Student: What is the target, and where does the antibody sit?

Tutor: It is a cupin domain-containing protein from Hyphomicrobiales, and the antibody Fv covers several strands and their neighboring loops. Every structure and change in binding here is computed, not measured.

Student: The target sequence is: MIGSQEAGCEQSCIPALNAIDGWQRAARLAAESRGNGARTGAVFITDKEPSIDMVTEYPSIRIVSPTAFDAGTAQTPGSVRLAAVAPQLGIQSAIWGGLFEVMPGASTGIHHHGEQQTIAYVLSGTCKVRWGVRGEYAASAKAGDFIHVPAFLPHMEINPSDSEPFHWVVVRSTPTPIVVNLPDHTWP

The starting Fv, numbered sequentially along each chain, is: VH: EVQLVESGGGLVQPGGSLRLSCAASGFTLSNSEIHWVRQAPGKGLEWVAYIYTYSGFTSYADSVKGRFTISADTSKNTAYLQMNSLRAEDTAVYYCAREEKLRERGYSADIIDYWGQGTLVTVSS VL: DIQMTQSPSSLSASVGDRVTITCRASQSVDNFLAWYQQKPGKAPKLLIYSATRLYSGVPSRFSGSRSGTDFTLTISSLQPEDFATYYCQQDLKFPYTFGQGTKVEIK

The predicted pose of the binder on its target:
């Protein structure tokens, strides 16, 4: 009897599949959580341990699971962006971190991030990227690639797949994402 | 210094099978992008197949999908094209080629810059 | 699939002539387009990538341009070694596709 638990594909494939499943669940739960925000004001236990809630004054490691990711981020058309390390999760940080998806067949518009620099790491899929003052440069980013986007650099992302989303971890150099969308005619 | 050498071509009858090899030297196939491109006698270039060895992702031309399988054995530094159910229209010189990111000052770009010299496959009764 | 249509299919020109080869994509490929040169019995060689960028070691008489879905390879002053067949290829979206080729013959 051949045990199927040792199928190499299962072990080598599972981390990417688990991350994608968790991402999808977190996006749904984060959207539901933001819809319930008004209700939290109704349970004001104002005199109840406010000093204990100041645990953020002592530095600690924060581990943010996909169920806690926040969908209320600045968006670029053609992508879904979830915050993982951001002020709205109660994390004081000089840098921002999140998980992004570019939809199958989607293309973001031409944009830049102002003073903000971005580092990304590709989890899965392929993205074609154009950049430059005139859109004159192009390359692809694939699973395992790191990407650095300098401040003020106009760029766009294209997911050329009709069926596969493109997923990446994104780190930005300032606490709150900056997205400056440019007109389509910015490039020839 | 970077070289790709195809082998395994030959004469085969319709319906037969053949496995092409693409031996790489001067770089390692781990984290590599390999293409197969063919050219029928007197005809133009036709893209056939692709593998990204880091993830195992593959893609195929419609004309070969379901019949051809691209793979890589990184321990032998060799990519393969398994060709099954061969047809007369598969007769061609088969090239393997490496896609890479061009490393020039100030930018990156995807290019296919290293090609083997090809191996001839003839499918004939 | 994205169709790449080259024209002309062949041309004859003299040394020193300006030669222009065109390639049209059936849908947008942005600037994800390459040009290759192939001599008889040899593998293709990359000339131009990203529609307009000259590959290292390629003579400056070669240039590429883009207008929408129309792409042009220009040889500003044809040389004897430029006798070859030229192909465009889109590399935006699988399956990658080549044009039919343009054979350049020296008069």
């Amino acid at each position: 009897m051949i045990g199927s638990q040792e199928a190499g594909c299962e072990q080598s494939c599972i981390p990417a599949l688990n991350a994608i499943d968790g991402w999808q669940r977190a996006a749904r739960l984060a959207a539901e959580s933001r819809g319930n925000g008004a209700r939290t004001g109704a349970v004001f236990i104002t005199d109840k341990e406010p000093s204990i809630d100041m645990v953020t004054e002592y530095p600690s490691i924060r581990i943010v699971s996909p169920t806690a990711f926040d969908a209320g981020t600045a968006q670029t058309p053609g992508s879904v962006r979830l915050a993982a390390v951001a002020p709205q999760l109660g994390i004081q940080s000089a840098i921002w971190g999140g998980l992004f998806e570019v939809m199958p067949g989607a293309s973001t518009g031409i944009h830049h991030h102002g003073e903000q620099q971005t580092i990304a790491y590709v989890l899965s899929g392929t993205c074609k990227v154009r950049w430059g003052v005139r859109g004159e440069y192009a390359a692809s980013a694939k699973a395992g690639d790191f990407i650095h986007v300098p401040a003020f650099l106009p760029h766009m992302e294209i997911n050329p797949s009709d069926s596969e989303p493109f997923h990446w971890v994104v780190v930005r150099s300032t606490p709150t994402p900056i997205v400056v969308n440019l007109p389509d005619h910015t490039w020839p | 210094e970077v070289q790709l050498v195809e082998s395994g071509g030959g004469l085969v009858q319709p319906g037969g099978s053949l496995r092409l090899s693409c031996a790489a030297s001067g770089f390692t196939l781990s984290n590599s992008e390999i293409h197969w491109v063919r050219q029928a006698p007197g005809k133009g270039l036709e893209w056939v197949a692709y593998i990204y060895t880091y993830s195992g992702f593959t893609s195929y031309a419609d004309s070969v999908k379901g019949r051809f399988t691209i793979s890589a054995d990184t321990s032998k530094n060799t990519a393969y094209l398994q060709m099954n159910s061969l047809r007369a229209e598969d007769t061609a010189v088969y090239y393997c080629a490496r896609e890479e990111k061009l490393r020039e000052r100030g930018y990156s770009a995807d290019i296919i810059d290293y090609w083997g010299q090809g191996t001839l496959v003839t499918v004939s009764s | 699939d994205i169709q790449m249509t080259q024209s002309p299919s062949s041309l004859s020109a003299s040394v020193g002539d300006r030669v222009t080869i065109t390639c049209r994509a059936s849908q947008s490929v942005d600037n994800f387009l390459a040009w290759y040169q192939q001599k008889p019995g040899k593998a293709p060689k990359l000339l131009i990538y990203s529609a307009t960028r000259l590959y290292s070691g390629v003579p400056s008489r070669f240039s590429g341009s883009r207008s929408g879905t129309d792409f042009t390879l220009t040889i500003s002053s044809l040389q004897p070694e430029d006798f070859a067949t030229y192909y465009c290829q889109q590399d935006l979206k699988f399956p990658y596709t080549f044009g039919q080729g343009t054979k350049v013959e020296i008069k």

Take heavy-chain Tyr54Lys + Asp110Gly. Tyr54 hydrogen-bonds to target Tyr121 and rests on Ala143 and Gly144; Asp110 lies against target Ala139 and hydrogen-bonds to Ser140's backbone and side chain. In the model, does this tighten or loosen the complex?

Tutor: It loosens it greatly, leaving no reliable pose. Glycine cannot replace aspartate's side-chain hydrogen bonds, a plausible cost, though either substitution could be responsible.

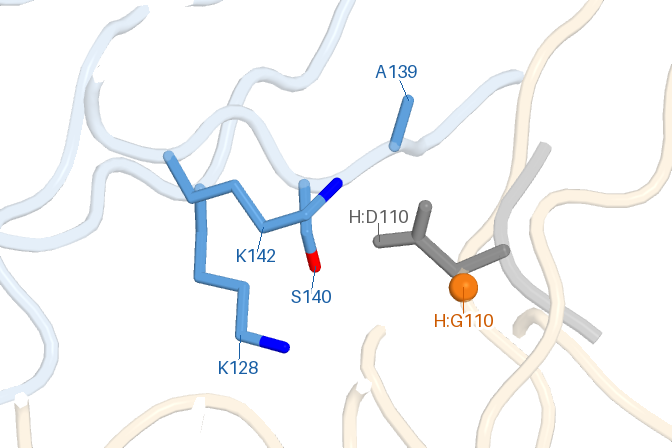
Heavy-chain Asp110Gly, with the old side chain gray, the new orange, and target Lys128, Ala139, Ser140 and Lys142 blue. These views use one predicted model apiece and draw its polar contacts as dashes; the text follows the consensus of the predictions, so the two can differ.

Student: Heavy-chain Ala109 grazes target Ala138 and Ala139, beside Asp110's hold on target Ser140. Is heavy-chain Ala109Tyr + Asp110Tyr something I'd regret ordering?

Tutor: Probably; predicted binding gets far worse, and the antibody cannot be placed with confidence. Two large rings may crowd this strand while sacrificing the aspartate's bonds.

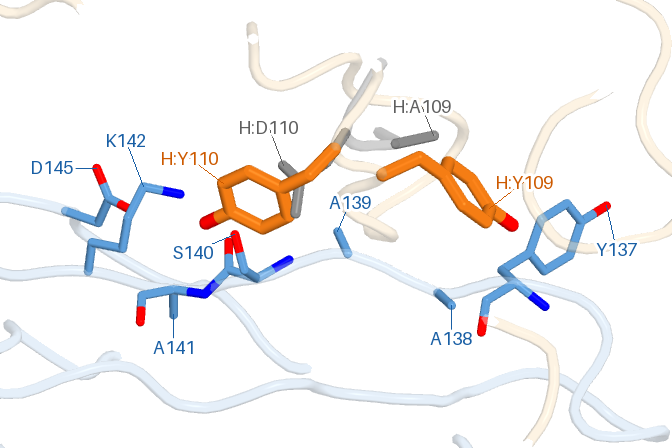
Heavy-chain Ala109Tyr + Asp110Tyr, overlaid on the earlier pose, near target Ala138, Ala139 and Ser140.

Student: Heavy-chain Tyr52 touches target Lys142 and hydrogen-bonds to Ala143's backbone. Light-chain Phe32 sits against target Lys128, Arg130 and Ala138. Can heavy-chain Tyr52Phe + light-chain Phe32Trp out-bind the starting design?

Tutor: No, it is predicted to fall far short, without a dependable pose. The missing hydroxyl could matter, or tryptophan may be too bulky for phenylalanine's niche.

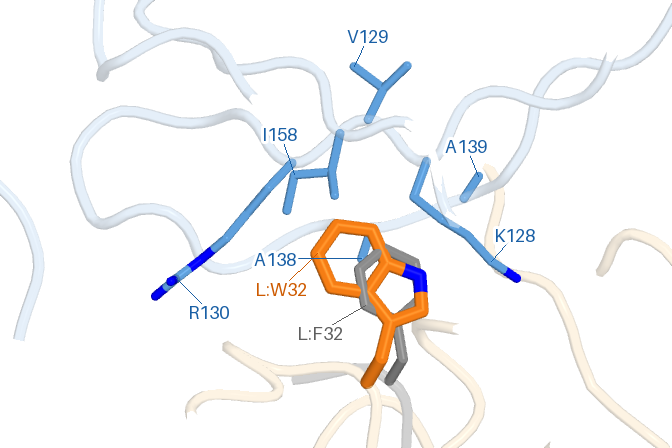
Light-chain Phe32Trp among target Lys128, Arg130, Ala138 and Ile158.

Student: Would the antibody bind better or worse after heavy-chain Tyr54Ile + light-chain Phe32Val, replacing the rings on target Ala143 and Arg130, respectively?

Tutor: Far worse, the model suggests, and the pose is uncertain. Valine may be too short to cover the target's long lysine and arginine side chains, but its effect isn't isolated.

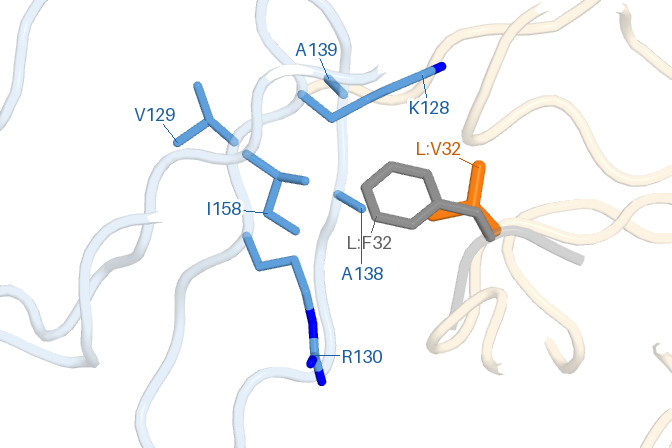
Light-chain Phe32Val near target Lys128, Arg130 and Ala138.

Student: Light-chain Lys93 touches target Pro160 and forms a salt bridge with Asp162. Would light-chain Phe32Ala + Lys93Ser, which also removes that ring beside target Arg130, bind any differently?

Tutor: Yes, much more weakly in the prediction. No trustworthy pose emerges; losing both a packing surface and a charge pair probably costs too much.

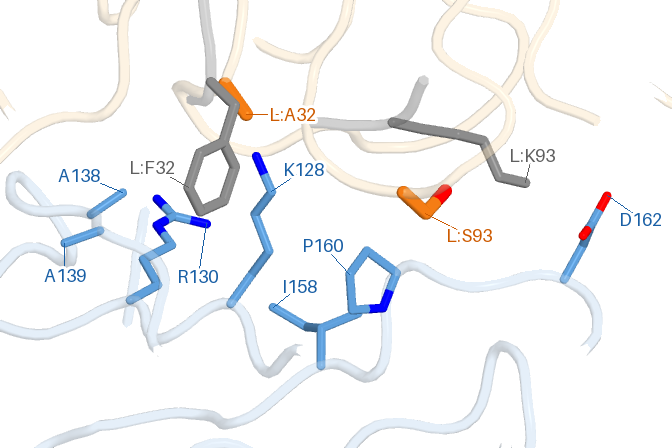
Light-chain Phe32Ala + Lys93Ser with target Lys128, Arg130, Pro160 and Asp162.

Student: Heavy-chain Phe57 has no consistent contact with the target. Tighter or looser binding after Phe57Asp?

Tutor: Tighter, by prediction, so this becomes the working design. Aspartate makes no lasting contact either, so the contacts don't explain the gain.

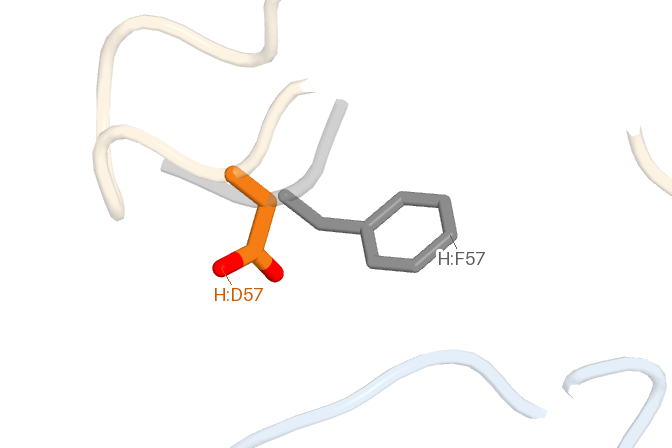
Heavy-chain Phe57Asp, with no target residue close enough to draw.

Student: Heavy-chain Tyr54 still meets target Ala143 and Gly144, while light-chain Phe32 adds target Ala139 to its contacts. Does heavy-chain Tyr54Leu + light-chain Phe32Lys tighten or loosen the modelled complex?

Tutor: It loosens it sharply, with no convincing pose. One suspect is the new positive charge beside target Lys128 and Arg130, on top of the lost rings.

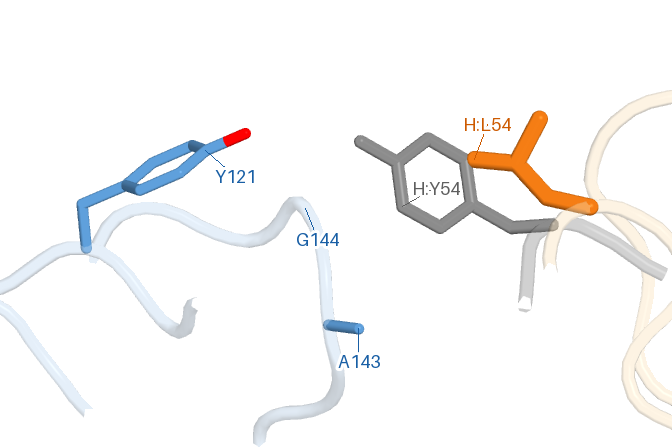
Heavy-chain Tyr54Leu, overlaid on the earlier pose, near target Tyr121, Ala143 and Gly144.

Student: Light-chain Asp30 forms a salt bridge with target Arg130, and light-chain Ser50 just brushes target Ala138. Would I regret ordering light-chain Asp30Phe + Ser50Tyr?

Tutor: No, predicted binding improves, and both join the working design. The pose shifts, with Phe30 covering target Arg130, Met156 and Ile158. Tyr50 lies along target Glu136, Tyr137 and Ala138, hydrogen-bonding to Arg130 and Gly135's backbone. Light-chain Arg53, Arg66 and Lys93 also gain bonds to the target backbone. Broader coverage apparently outweighs losing the salt bridge and some other contacts, including light-chain Asn31's bond to target Gly135.

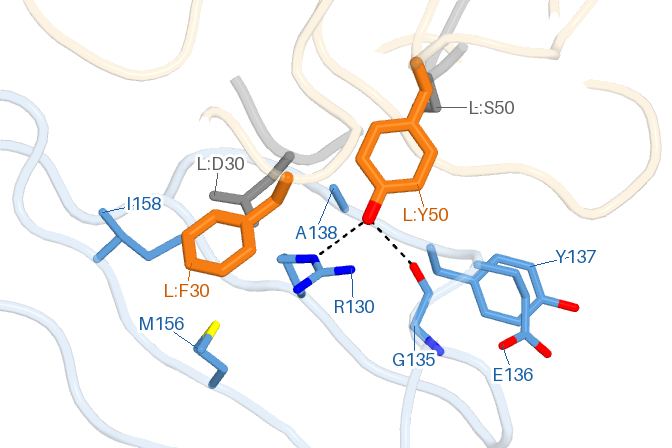
Light-chain Asp30Phe + Ser50Tyr with target Arg130, Gly135, Tyr137, Met156 and Ile158.

Student: Heavy-chain Ser108 skims target Trp131, Ala138 and Ala139. Can heavy-chain Ser108Phe + light-chain Tyr50Met, replacing the tyrosine bonded to target Arg130, out-bind the working design?

Tutor: No, it falls short in the model. Phe108 still only skims the surface. Met50 touches target Tyr137 and Ala138 but lacks tyrosine's hydrogen bonds, a likely cost even though light-chain Asn31 regains its own.

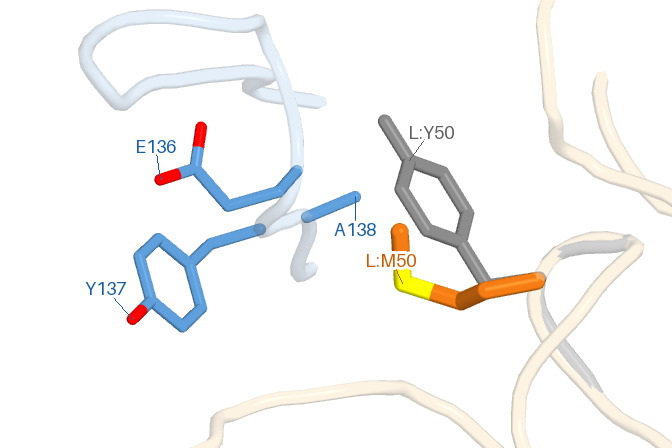
Light-chain Tyr50Met near target Glu136, Tyr137 and Ala138, with the old binder overlaid on the new pose.

Student: Light-chain Tyr96 hydrogen-bonds to target Lys128, and light-chain Phe30 and Tyr50 both meet target Arg130. Better or worse after light-chain Phe30Met + Tyr50Gln + Tyr96Arg?

Tutor: Much worse, as computed. Met30 keeps the same partners, but Gln50 reaches only target Ala138, and Arg96 puts a positive charge beside target Lys128. Repulsion and reduced coverage could both contribute.

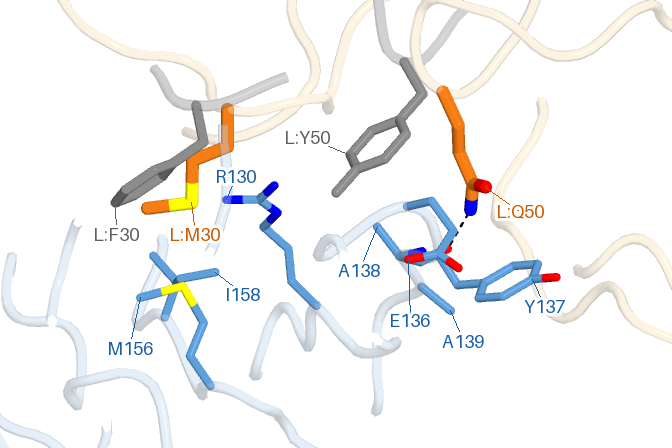
Light-chain Phe30Met + Tyr50Gln with target Arg130, Ala138, Met156 and Ile158.

Student: Heavy-chain Gly106 has no regular target partner. Would Gly106Ser bind any differently from the working design?

Tutor: No, essentially no differently in the prediction, so it isn't kept. Its backbone hydrogen-bonds to target Tyr137, but heavy-chain Tyr107 slides from that residue to target Glu136, and heavy-chain Tyr54 loses its packing. Gains and losses may cancel.

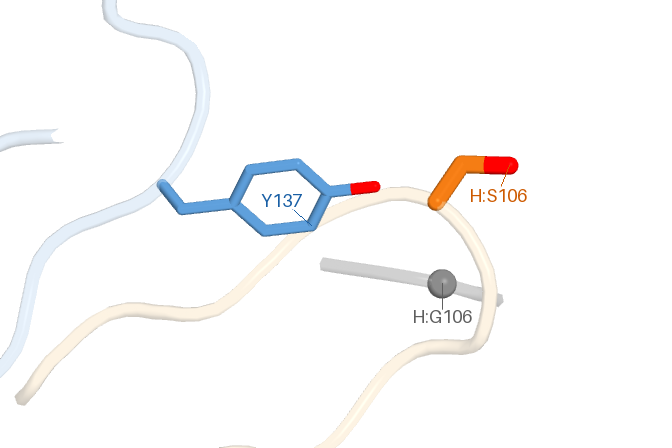
Heavy-chain Gly106Ser near target Tyr137, with the old binder overlaid on the new pose.

Student: Heavy-chain Glu99 lacks a stable contact, while light-chain Tyr50 spans target Arg130 and Gly135 through Ala138. Tighter or looser after heavy-chain Glu99Thr + light-chain Tyr50Trp?

Tutor: Far looser, the model says. Trp50 bonds to target Glu136's backbone but loses tyrosine's bonds and the Tyr137 packing, and heavy-chain Asp110 stops packing against target Ser140. A larger ring seems a poor stand-in, though removing Glu99's charge may also matter.

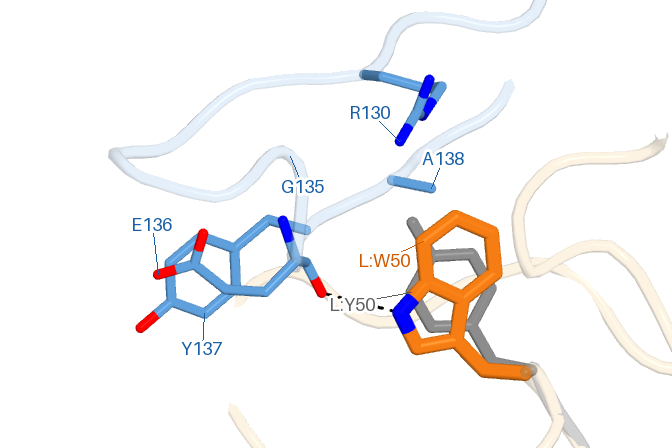
Light-chain Tyr50Trp near target Arg130, Glu136 and Tyr137, with the old binder overlaid on the new pose.

Student: Heavy-chain Tyr52 leans on target Lys142 and bonds to Ala143's backbone. Does Tyr52Ile tighten or loosen the complex?

Tutor: Neither; modelled binding is about unchanged, and tyrosine stays. Isoleucine keeps the packing without the bond, while salt bridges join heavy-chain Glu99 to target Lys142 and light-chain Lys93 to target Asp162. The hydroxyl looks dispensable here, casting more suspicion on light-chain Phe32Trp earlier.

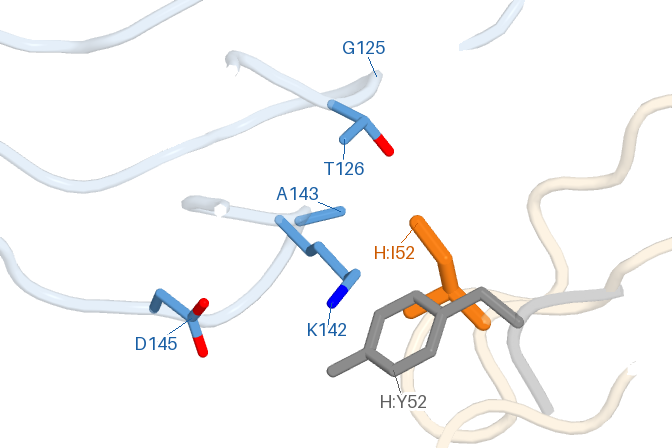
Heavy-chain Tyr52Ile beside target Lys142 and Ala143.

Student: Heavy-chain Ser108 makes only glancing contact; light-chain Phe32 now meets target Lys128, Arg130, Ala138 and Ile158. Would I regret ordering heavy-chain Ser108Thr + light-chain Phe32Leu?

Tutor: Probably; expected binding gets worse. Thr108 settles against target Ala139, but Leu32 merely grazes target Ala138. The flat ring apparently fills this space better than a branched chain.

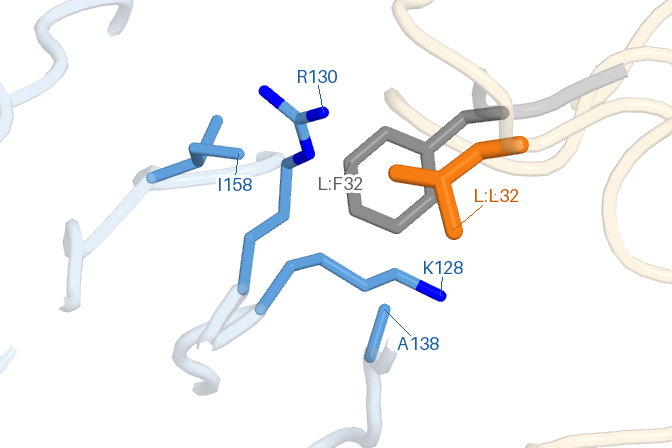
Light-chain Phe32Leu among target Lys128, Arg130, Ala138 and Ile158.

Student: Light-chain Arg53 hydrogen-bonds to target Glu136's backbone, and heavy-chain Gly106 remains unengaged. Can heavy-chain Gly106Ser + light-chain Arg53Tyr out-bind the working design?

Tutor: Yes, it is predicted to, and both carry forward. Tyr53 keeps that backbone bond and Ser106 has no persistent contact, so contacts offer little explanation. Since Gly106Ser alone ties, Arg53Tyr seems decisive, at least in this pairing. Perhaps shedding positive charge helps: with Gly106Ser alone, Arg53 approaches target Arg134.

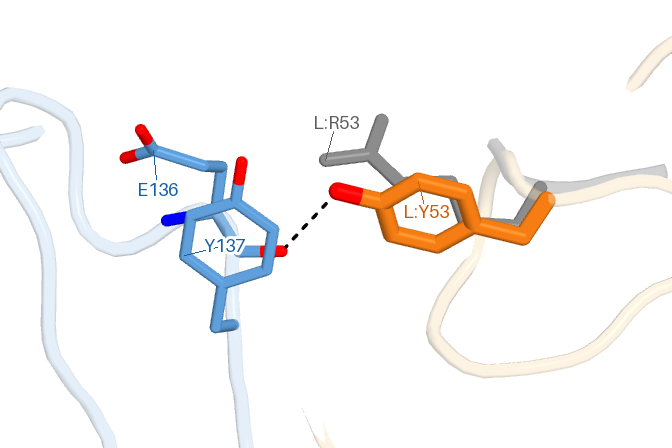
Light-chain Arg53Tyr beside target Glu136 and Tyr137.

Student: Would binding be better or worse after heavy-chain Tyr54Met + light-chain Phe30Gln + light-chain Tyr53Ala? Those rings contact, respectively, target Ala143 and Gly144, the patch around Met156, and Glu136's backbone.

Tutor: Neither, it is predicted to be similar, so the working design stands. Met54 and Ala53 disengage, while Gln30 hydrogen-bonds to target Arg130. New contacts from heavy-chain Arg105 and Ser108 to target Tyr137 may compensate. None of these three rings seems indispensable.

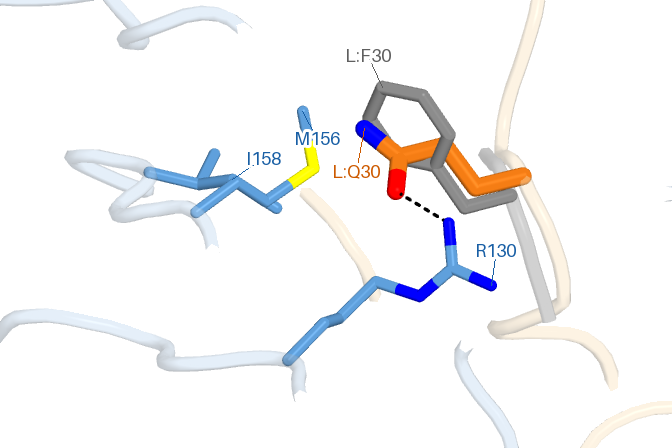
Light-chain Phe30Gln with target Arg130, Met156 and Ile158.

Student: Heavy-chain Glu33 forms a salt bridge with target Lys142, and heavy-chain Ile112 has no sustained contact. Light-chain Phe94 rests on target Pro160, their backbones hydrogen-bonded. Tighter or looser after heavy-chain Glu33Ser + heavy-chain Ile112Val + light-chain Phe94Trp?

Tutor: Tighter in the model, and all three are kept. Trp94 retains those contacts and extends to target Ser161. Target Lys142 now hydrogen-bonds to heavy-chain Ser33 and Tyr50, pairs with heavy-chain Glu99, and no longer sits near heavy-chain Lys101's positive charge, although heavy-chain Tyr52 loses its hydrogen bond. Either the reorganized network or the wider ring could help; no substitution is isolated.

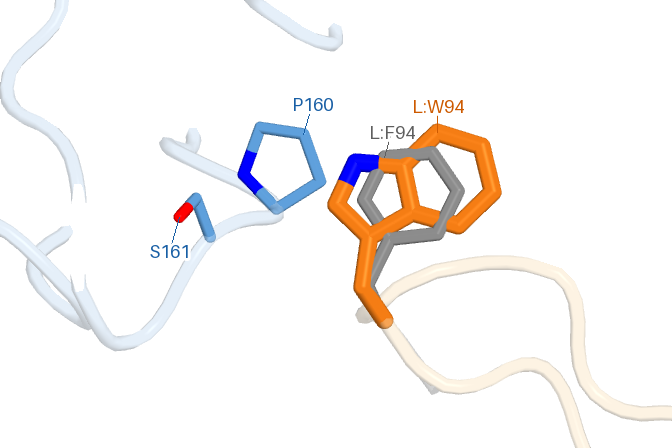
Light-chain Phe94Trp beside target Pro160 and Ser161.

Student: Which design comes out best overall?

Tutor: That one, predicted to bind far better than the start. It carries heavy-chain Glu33Ser + Phe57Asp + Gly106Ser + Ile112Val and light-chain Asp30Phe + Ser50Tyr + Arg53Tyr + Phe94Trp.

Its sequence is: VH: EVQLVESGGGLVQPGGSLRLSCAASGFTLSNSSIHWVRQAPGKGLEWVAYIYTYSGDTSYADSVKGRFTISADTSKNTAYLQMNSLRAEDTAVYYCAREEKLRERSYSADIVDYWGQGTLVTVSS VL: DIQMTQSPSSLSASVGDRVTITCRASQSVFNFLAWYQQKPGKAPKLLIYYATYLYSGVPSRFSGSRSGTDFTLTISSLQPEDFATYYCQQDLKWPYTFGQGTKVEIK

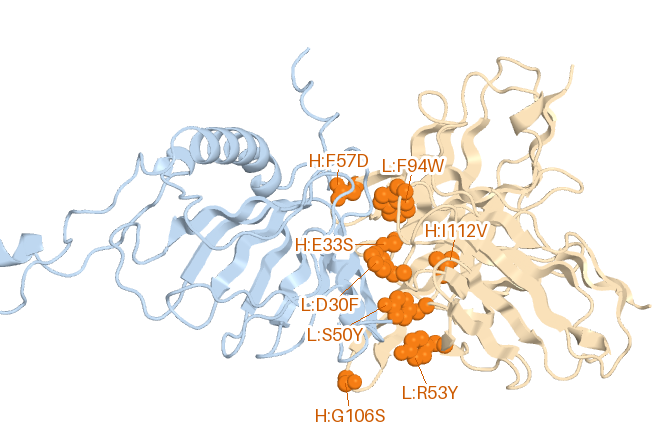
The final complex, with the target pale blue, the binder pale orange and side chains that differ from the start as orange spheres.

Student: So what does this target want from a binder?

Tutor: The predictions favor well-fitted aromatics around target Arg130 and Ala138: phenylalanine at light-chain 32 for packing, and tyrosine at light-chain 50 for packing plus hydrogen bonds. Every design replacing either fares worse, though always alongside other substitutions. They also favor polar partners along the strands: heavy-chain Asp110 for target Ser140, light-chain Tyr96 for target Lys128, and hydroxyls at heavy-chain 33 and 50 with an acid at 99 for target Lys142. A broad ring at light-chain 94 appears to suit the target's Pro160 loop.

Heavy-chain 52 and 54 and light-chain 30 and 53 look more forgiving. The predictions discourage resizing the two central rings, removing heavy-chain Asp110's hydrogen bonds, and adding positive charge beside target Lys128 and Arg130.